# Mutations in a nanobody directed at a DUF4440 protein

The target is a bacterial DUF4440 domain-containing protein, and the sequence used may represent just one domain of it.

Target sequence: MKPAASPEDLHKLFVEALNLGDVDALVALYAFDGFLMARSGPARGIRAIRKALSEYVAMKPTIQLTTRRVVQAGDTALLLADWRFHGTTSDGGNVSTSGTSIEVARRQPDGSWCYLIDLPNGLD

Starting nanobody: QVQLQESGGGSVQAGGSLTLSCAASGYTNSTIYTGWFRQAPGKENEGVAAIYSKGGGTTYADSVKGRFTISRDNAKDTVYLRMNSLKPEDTAIYYCASKSYDPSTRKVGWYWGQGTQVTVSS

Folding the sequences together gives this model.
């Protein structure tokens, strides 16, 4: 999987990796010191983020995501997106949710972009 | 396949210094970064510092900026974490980890060492 060349690439790569169920590709989109407000609660750092993303992937998900806004200031960017998530719980129940995400992205020393803060449900 | 071995942990009084080493075997051009992570009792595993293979750039968690320095000796395939002005809050198991691309599988993955204990007493 190729690295994000721009902040908006993060949304495209996230959708691709989630729909393929590729946990390592998903985790690779986060800064080593990143934060994800997951459904299960806050996750800081690569191991916690991996655990949270694995729970999403276990639902055999699909996600649709539309980028609403990208505002870049130097090596920092703010991203907003609307998303729809569909999946299946282990007992066969359906999950169908949607929301508006807010992310802060950071340019890494190798020139690629990553999520530093990921709030899938914005301020909620 | 990258294998990582940490060393240099131990006990030190607050204000002291330690240097951790992470020796890599199987290191290749596919390494994206090598970094240090730490696990304190009752806390999440958190990133501390990383050094990138491309360009040699470094990044640090806010809690350690100005106190810790990450560096690399490419001839020895070893990454170092020099920890100065240690605080009791730095007490943790410190893990070395490498984010690497495996060309045979075309996937990114993380390779982790077994950890080394750092204990900082008041």
């Amino acid at each position: 999987m190729k690295p994000a060349a721009s902040p908006e690439d993060l949304h495209k790569l996230f959708v691709e990796a989630l729909n393929l169920g590729d946990v390592d590709a998903l985790v690779a989109l986060y800064a080593f010191d990143g934060f994800l407000m997951a459904r299960s609660g806050p996750a800081r750092g690569i191991r916690a983020i991996r655990k949270a993303l694995s729970e999403y992937v276990a639902m055999k998900p699909t996600i649709q995501l539309t980028t609403r806004r990208v505002v870049q200031a130097g090596d920092t960017a703010l991203l907003l997106a609307d998303w729809r998530f569909h999946g299946t719980t282990s007992d066969g129940g359906n999950v169908s949710t949607s929301g508006t995400s807010i992310e802060v992205a950071r340019r890494q020393p190798d020139g690629s972009w990553c999520y530093l803060i990921d709030l899938p449900n914005g301020l909620d | 396949q990258v294998q990582l071995q940490e060393s240099g942990g131990g006990s030190v009084q607050a204000g002291g210094s330690l240097t951790l080493s992470c020796a890599a075997s199987g290191y290749t051009n596919s390494t994206i970064y090598t970094g240090w992570f730490r696990q304190a009792p009752g806390k999440e595993n958190e990133g501390v510092a990383a050094i990138y293979s491309k360009g040699g750039g470094t990044t640090y968690a806010d809690s350690v900026k100005g106190r810790f320095t990450i560096s690399r000796d490419n001839a020895k395939d070893t990454v170092y974490l020099r920890m100065n002005s240690l605080k009791p809050e730095d007490t943790a198991i410190y893990y070395c980890a490498s984010k690497s691309y495996d060309p045979s599988t075309r996937k990114v993955g993380w390779y982790w060492g077994q950890g080394t204990q750092v204990t900082v007493s008041s």

The site includes helical residues around A28 and I46, strand residues such as R44 and Q108, and loop residues such as F32, P109 and D110. Numbering is sequential along each chain and follows no antibody scheme. All structures and effects here are computed, with each outcome decided by a prediction of the interface and none by experiment. Each trial is made on, and compared with, the best design so far, called the reference.

## Trial 1: Y52W

Y52W, in the binder's CDR2, makes predicted binding stronger. The tyrosine lies against target Q108, P109 and D110 and hydrogen-bonds to Q108. Tryptophan gives up that bond but touches the same residues, so its broader ring may cover this turn well enough to outweigh the loss. The mutant becomes the reference.

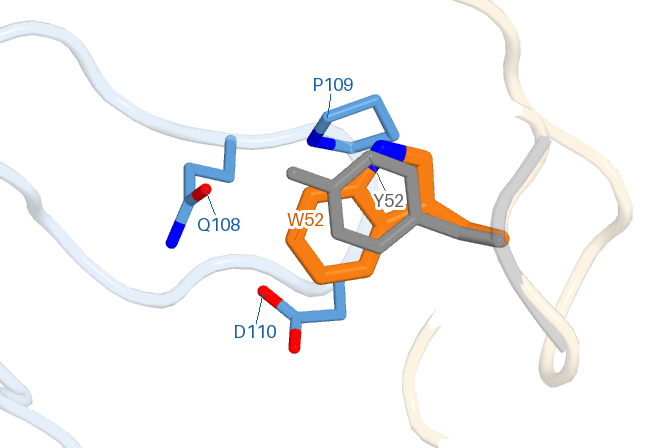
Y52W beside target Q108, P109 and D110, with the old side chain in gray, the new one in orange and target residues in blue. Dashes in these pictures mark polar contacts in a single prediction; a bond that most other predictions lack is treated as absent in the text.

## Trial 2: W110D

With W110D in CDR3, the design suffers a large predicted loss. Binder W110 rests on target V27 and I46, both hydrophobic. Aspartate abandons them and forms a salt bridge with target R50. The ion pair appears to be poor compensation for uncovering a nonpolar patch, and W110 stays.

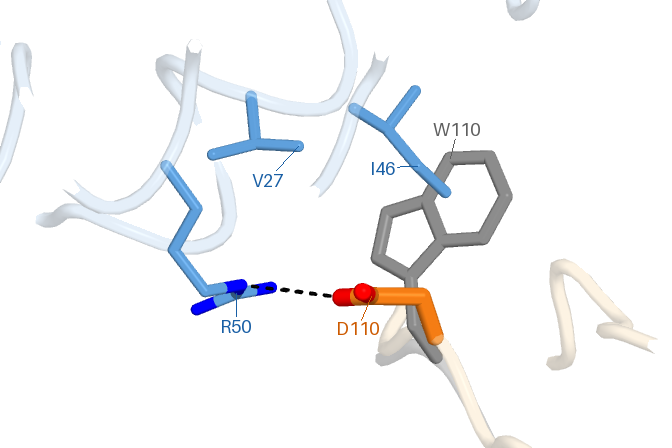
W110D with target V27, I46 and R50.

## Trial 3: W52F and S53V

The CDR2 pair W52F and S53V weakens predicted binding. Phenylalanine still meets target Q108, P109 and D110, while binder position 53 has no lasting target contact as either serine or valine. A smaller ring may cover the turn less well, but an effect of valine on the binder's own loop cannot be excluded. Neither mutation is kept.

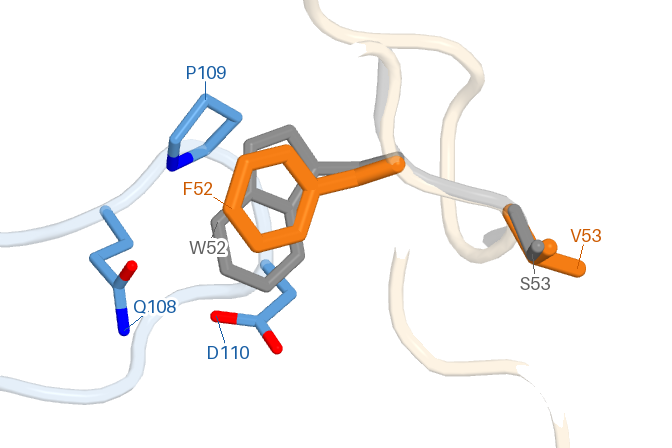
W52F and S53V, with target Q108, P109 and D110.

## Trial 4: Y33N

Y33N in CDR1 leaves the nanobody less likely to bind, by the model. The tyrosine sits against target F32, whereas the short, polar asparagine makes no stable contact. Elsewhere, binder W110 loses target V27 and binder W112 picks up target I46. Removing the contact between aromatic rings plausibly loosens the surrounding fit. The reference is unchanged.

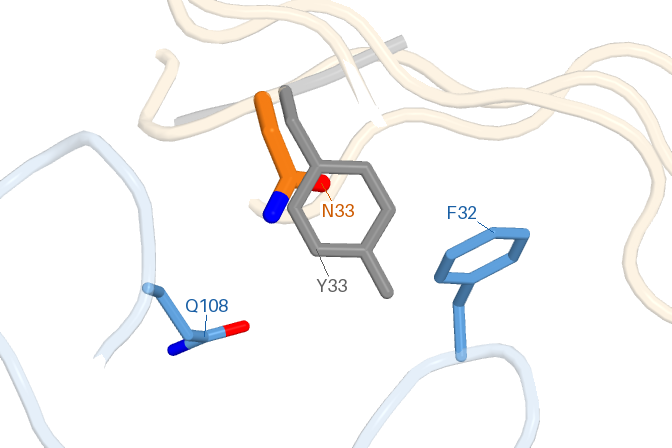
Y33N near target F32 and Q108.

## Trial 5: S30N and V108W

Combining S30N in CDR1 with V108W in CDR3 gives a predicted gain. Binder position 30 has no persistent target contact before or after. V108 only grazes target D24, but tryptophan spreads across P3, D24, A25 and A28 and hydrogen-bonds to the backbone of M1. Binder Y101 also gains a hydrogen bond to that backbone, along with contact with target M1 and K2.

The large ring seems to bridge the target's helix and N-terminus. The contacts point to W108, although this trial does not separate it from N30. Both mutations enter the reference.

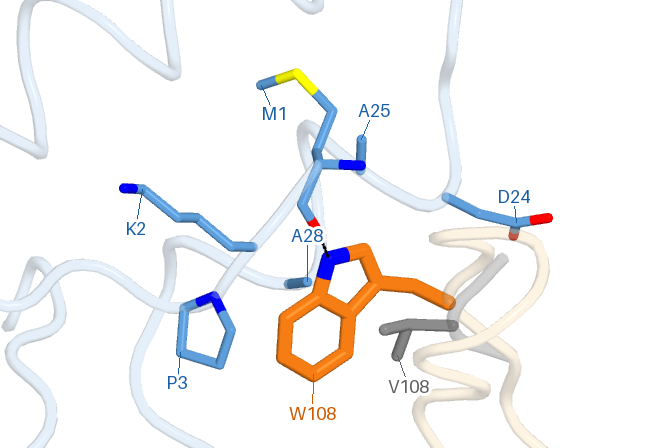
V108W with target M1, K2, P3, D24, A25 and A28.

## Trial 6: W52Y and W108V

Predicted affinity is far lower after the reversions W52Y in CDR2 and W108V in CDR3. Y52 recovers its hydrogen bond to target Q108, but V108 keeps only a glancing contact with D24. Binder Y33 loses target F32, and binder Y101 loses its hold on M1. Because N30 is still present, it evidently cannot make up for the two tryptophans, and both are retained.

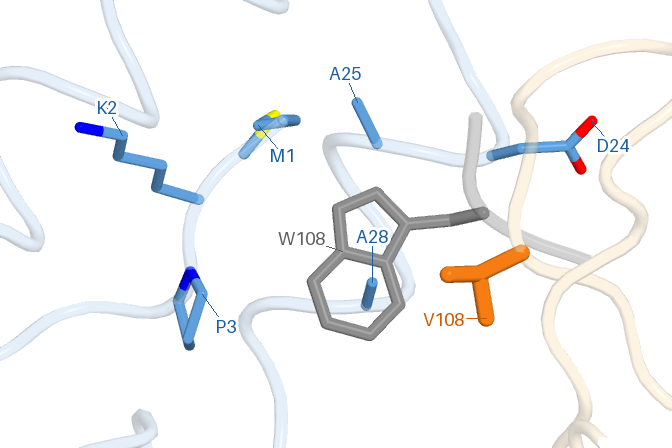
W108V with target M1, K2, P3, D24, A25 and A28.

## Trial 7: R106L and W108Y

R106L and W108Y, both in CDR3, leave predicted binding essentially unchanged. Leucine preserves the main-chain hydrogen bond between binder position 106 and target M1 and adds contact with that residue. Tyrosine keeps the bond to the M1 backbone and the contacts with target D24, A25 and A28, but misses P3. Binder Y101 loses target K2.

Another aromatic with a hydrogen-bond donor thus seems workable at position 108, though leucine could be offsetting a cost. The reference stands.

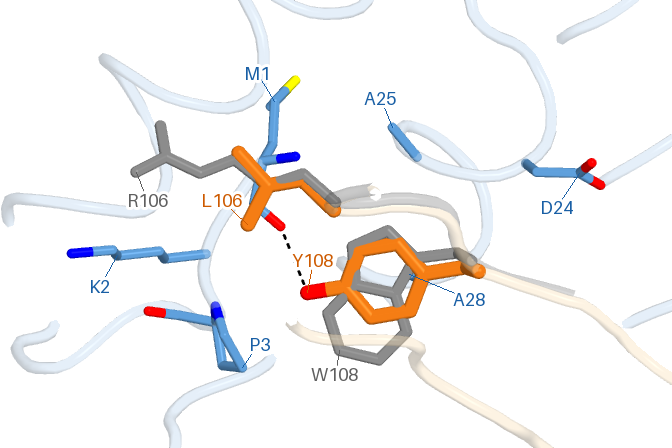
W108Y and R106L with target M1, K2, P3, D24, A25 and A28.

## Trial 8: Y33D and Y101N

Y33D in CDR1 and Y101N in CDR3 together produce a large predicted loss. In the reference, Y33 touches target F32, and Y101 lies along target M1, K2 and P3 while hydrogen-bonding to the M1 backbone. The mutant cannot be placed reliably on the target, so its contacts are unknown. Short polar side chains probably cannot replace these rings, but the share of each mutation is unresolved. Both are discarded.

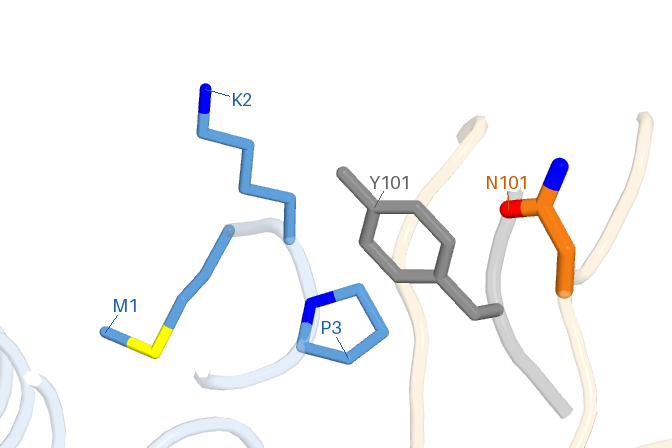
Y101N beside target M1, K2 and P3.

## Trial 9: Y33G

By the model, Y33G in CDR1 makes the design much less likely to bind. Glycine has no side chain to offer target F32, and the prediction settles on no dependable arrangement of the complex. This single mutation shows that Y33 matters, presumably through its contact with F32 and perhaps also by supporting the binder's loops. The tyrosine remains.

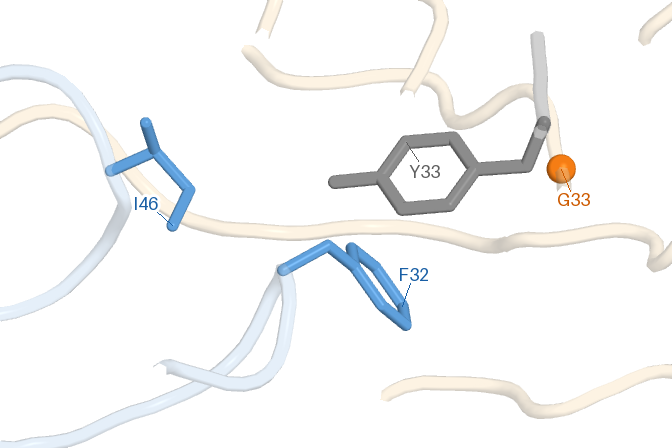
Y33G near target F32 and I46.

## Trial 10: A50T and Y101W

Predicted binding is much weaker with A50T in CDR2 and Y101W in CDR3. Binder A50 normally touches target F32, and Y101 the target's N-terminus, but the mutant's position on the target is uncertain. Both side chains grow, so crowding at either place is possible, though neither mutation is tested alone. The pair is dropped.

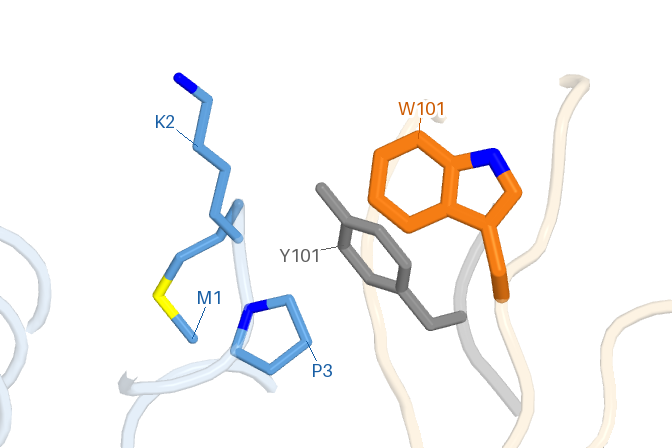
Y101W beside target M1, K2 and P3.

## Trial 11: W110L

W110L in CDR3 sharply lowers predicted affinity. The tryptophan covers target V27, A28 and I46 in this reference, and leucine yields no trustworthy model of the complex. Since aspartate also fares badly here, the patch appears to need the breadth or flat shape of the ring as well as its hydrophobicity. W110 is kept.

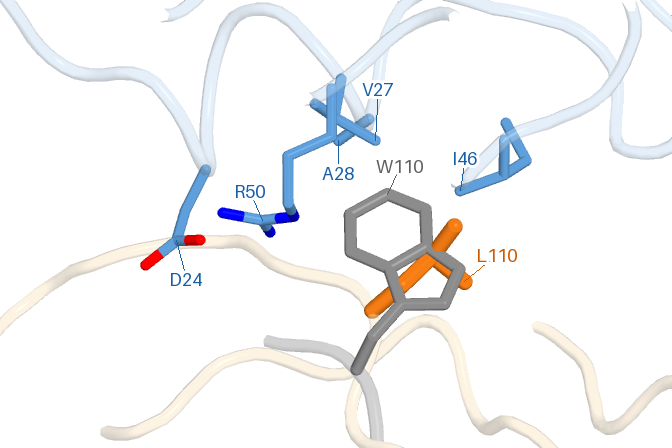
W110L with target D24, V27, A28, I46 and R50.

## Trial 12: Y33G and Y101M

Pairing Y33G in CDR1 with Y101M in CDR3 brings a large predicted loss. The rings that meet target F32 and M1 to P3 are both gone, and no reliable placement emerges. Y33G has this effect by itself, so the trial shows only that methionine at position 101 does not rescue it. Neither mutation is carried forward.

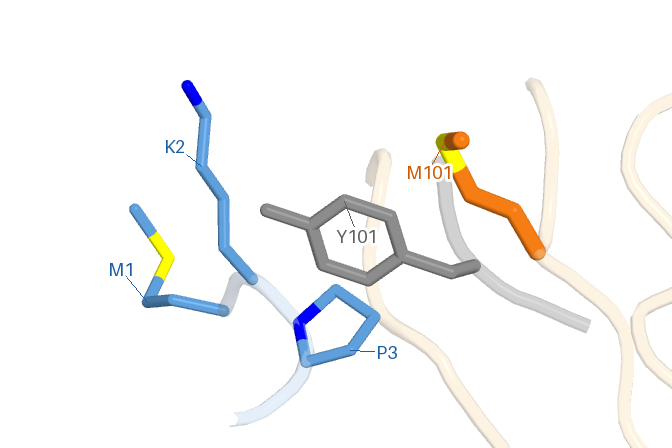
Y101M beside target M1, K2 and P3.

## Trial 13: Y33L and T58F

Y33L in CDR1 with T58F in CDR2 makes predicted binding far weaker. Leucine leaves target F32 and only brushes Q108, while phenylalanine loses the threonine's marginal contact with target P109. Binder W110 now touches F32, and binder Y101 lets go of M1 and K2. The result fits a preference for a ring at position 33, although T58F may contribute. The reference is retained.

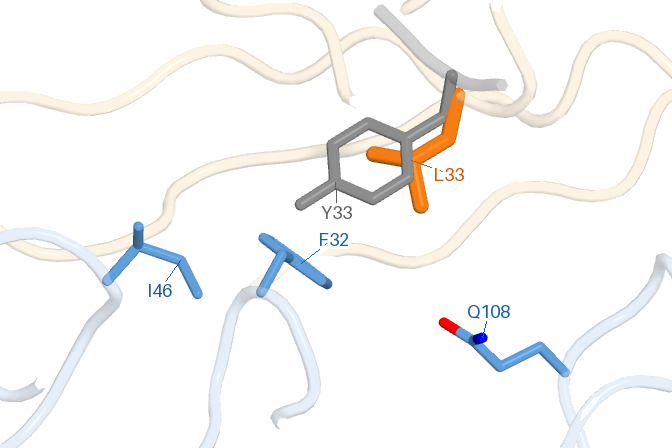
Y33L near target F32, I46 and Q108.

## Trial 14: T59A and R106E

With T59A in CDR2 and R106E in CDR3, predicted affinity is higher. Alanine maintains the threonine's contact with target F32. Glutamate keeps the main-chain hydrogen bond to target M1 and also lies against M1 and K2. Binder W52 gains a hydrogen bond to target D110, while binder Y101 loses its bond and contact with M1.

A negative charge may suit the neighborhood of K2 better than arginine does, although no salt bridge is seen, and the smaller alanine may let CDR2 settle. Credit cannot be divided between them, and both join the reference.

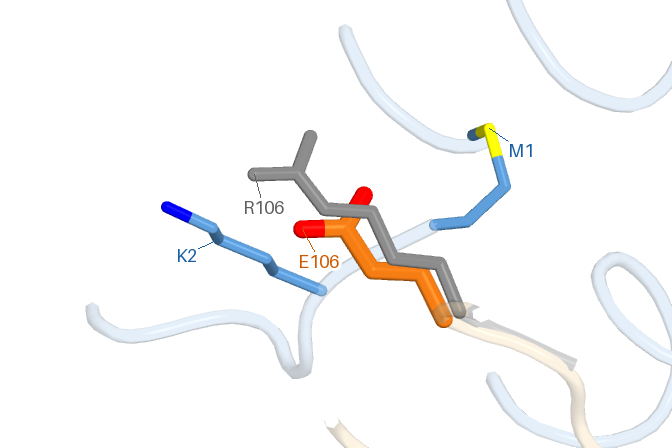
R106E beside target M1 and K2.

## Trial 15: G57L and Y101K

G57L in CDR2 and Y101K in CDR3 make the nanobody far less likely to bind, by the model. In the reference, G57 just reaches target P109, and Y101 rests on target K2 and P3. The mutant has no well-defined placement. Leucine may crowd the turn or strain CDR2, and lysine may be repelled by K2, but neither explanation is isolated. Both mutations are rejected.

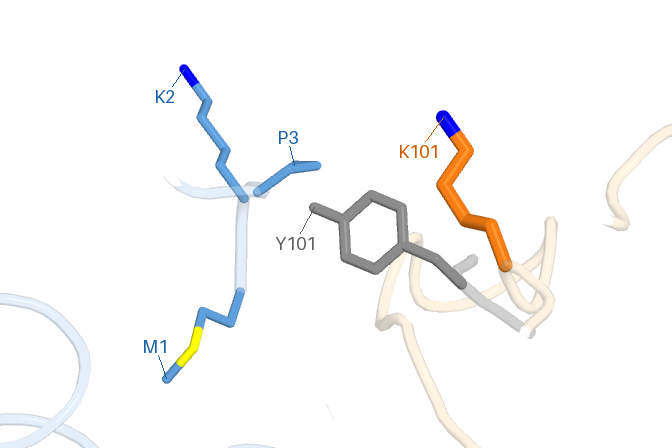
Y101K beside target M1, K2 and P3.

## The resulting design

The best design is that of trial 14, carrying S30N, Y52W, T59A, R106E and V108W. Its predicted binding is much stronger than that of the starting nanobody, and its interface is modelled with confidence.

Final sequence: QVQLQESGGGSVQAGGSLTLSCAASGYTNNTIYTGWFRQAPGKENEGVAAIWSKGGGTAYADSVKGRFTISRDNAKDTVYLRMNSLKPEDTAIYYCASKSYDPSTEKWGWYWGQGTQVTVSS

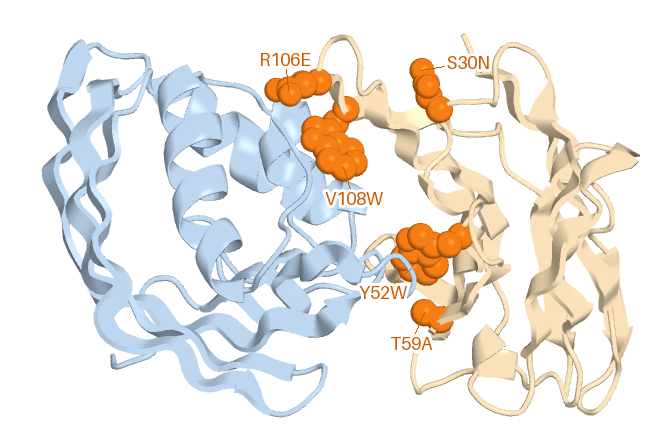
The final complex, with the target in pale blue, the binder in pale orange and side chains that differ from the start as orange spheres.

## What the predictions favor

The predictions favor broad aromatic side chains on the binder: W110 over target V27 and I46, Y33 against F32, and W52 along Q108 to D110. At binder position 108, tryptophan or possibly tyrosine spans the target's helix and hydrogen-bonds to the M1 backbone. Y101 and E106 line the target's N-terminus, and the small A50 and A59 flank F32, though the evidence for these comes only from paired mutations. Binder K99 and framework residues F37, E44, N45 and W112 complete the interface but are untested.

The changes to avoid, by the model, are replacing Y33 or W110 with smaller, nonaromatic residues and giving up nonpolar coverage for a lone salt bridge. Substituting Y101 or enlarging A50, G57 or T58 also calls for caution, since each occurs only in pairs with large predicted losses.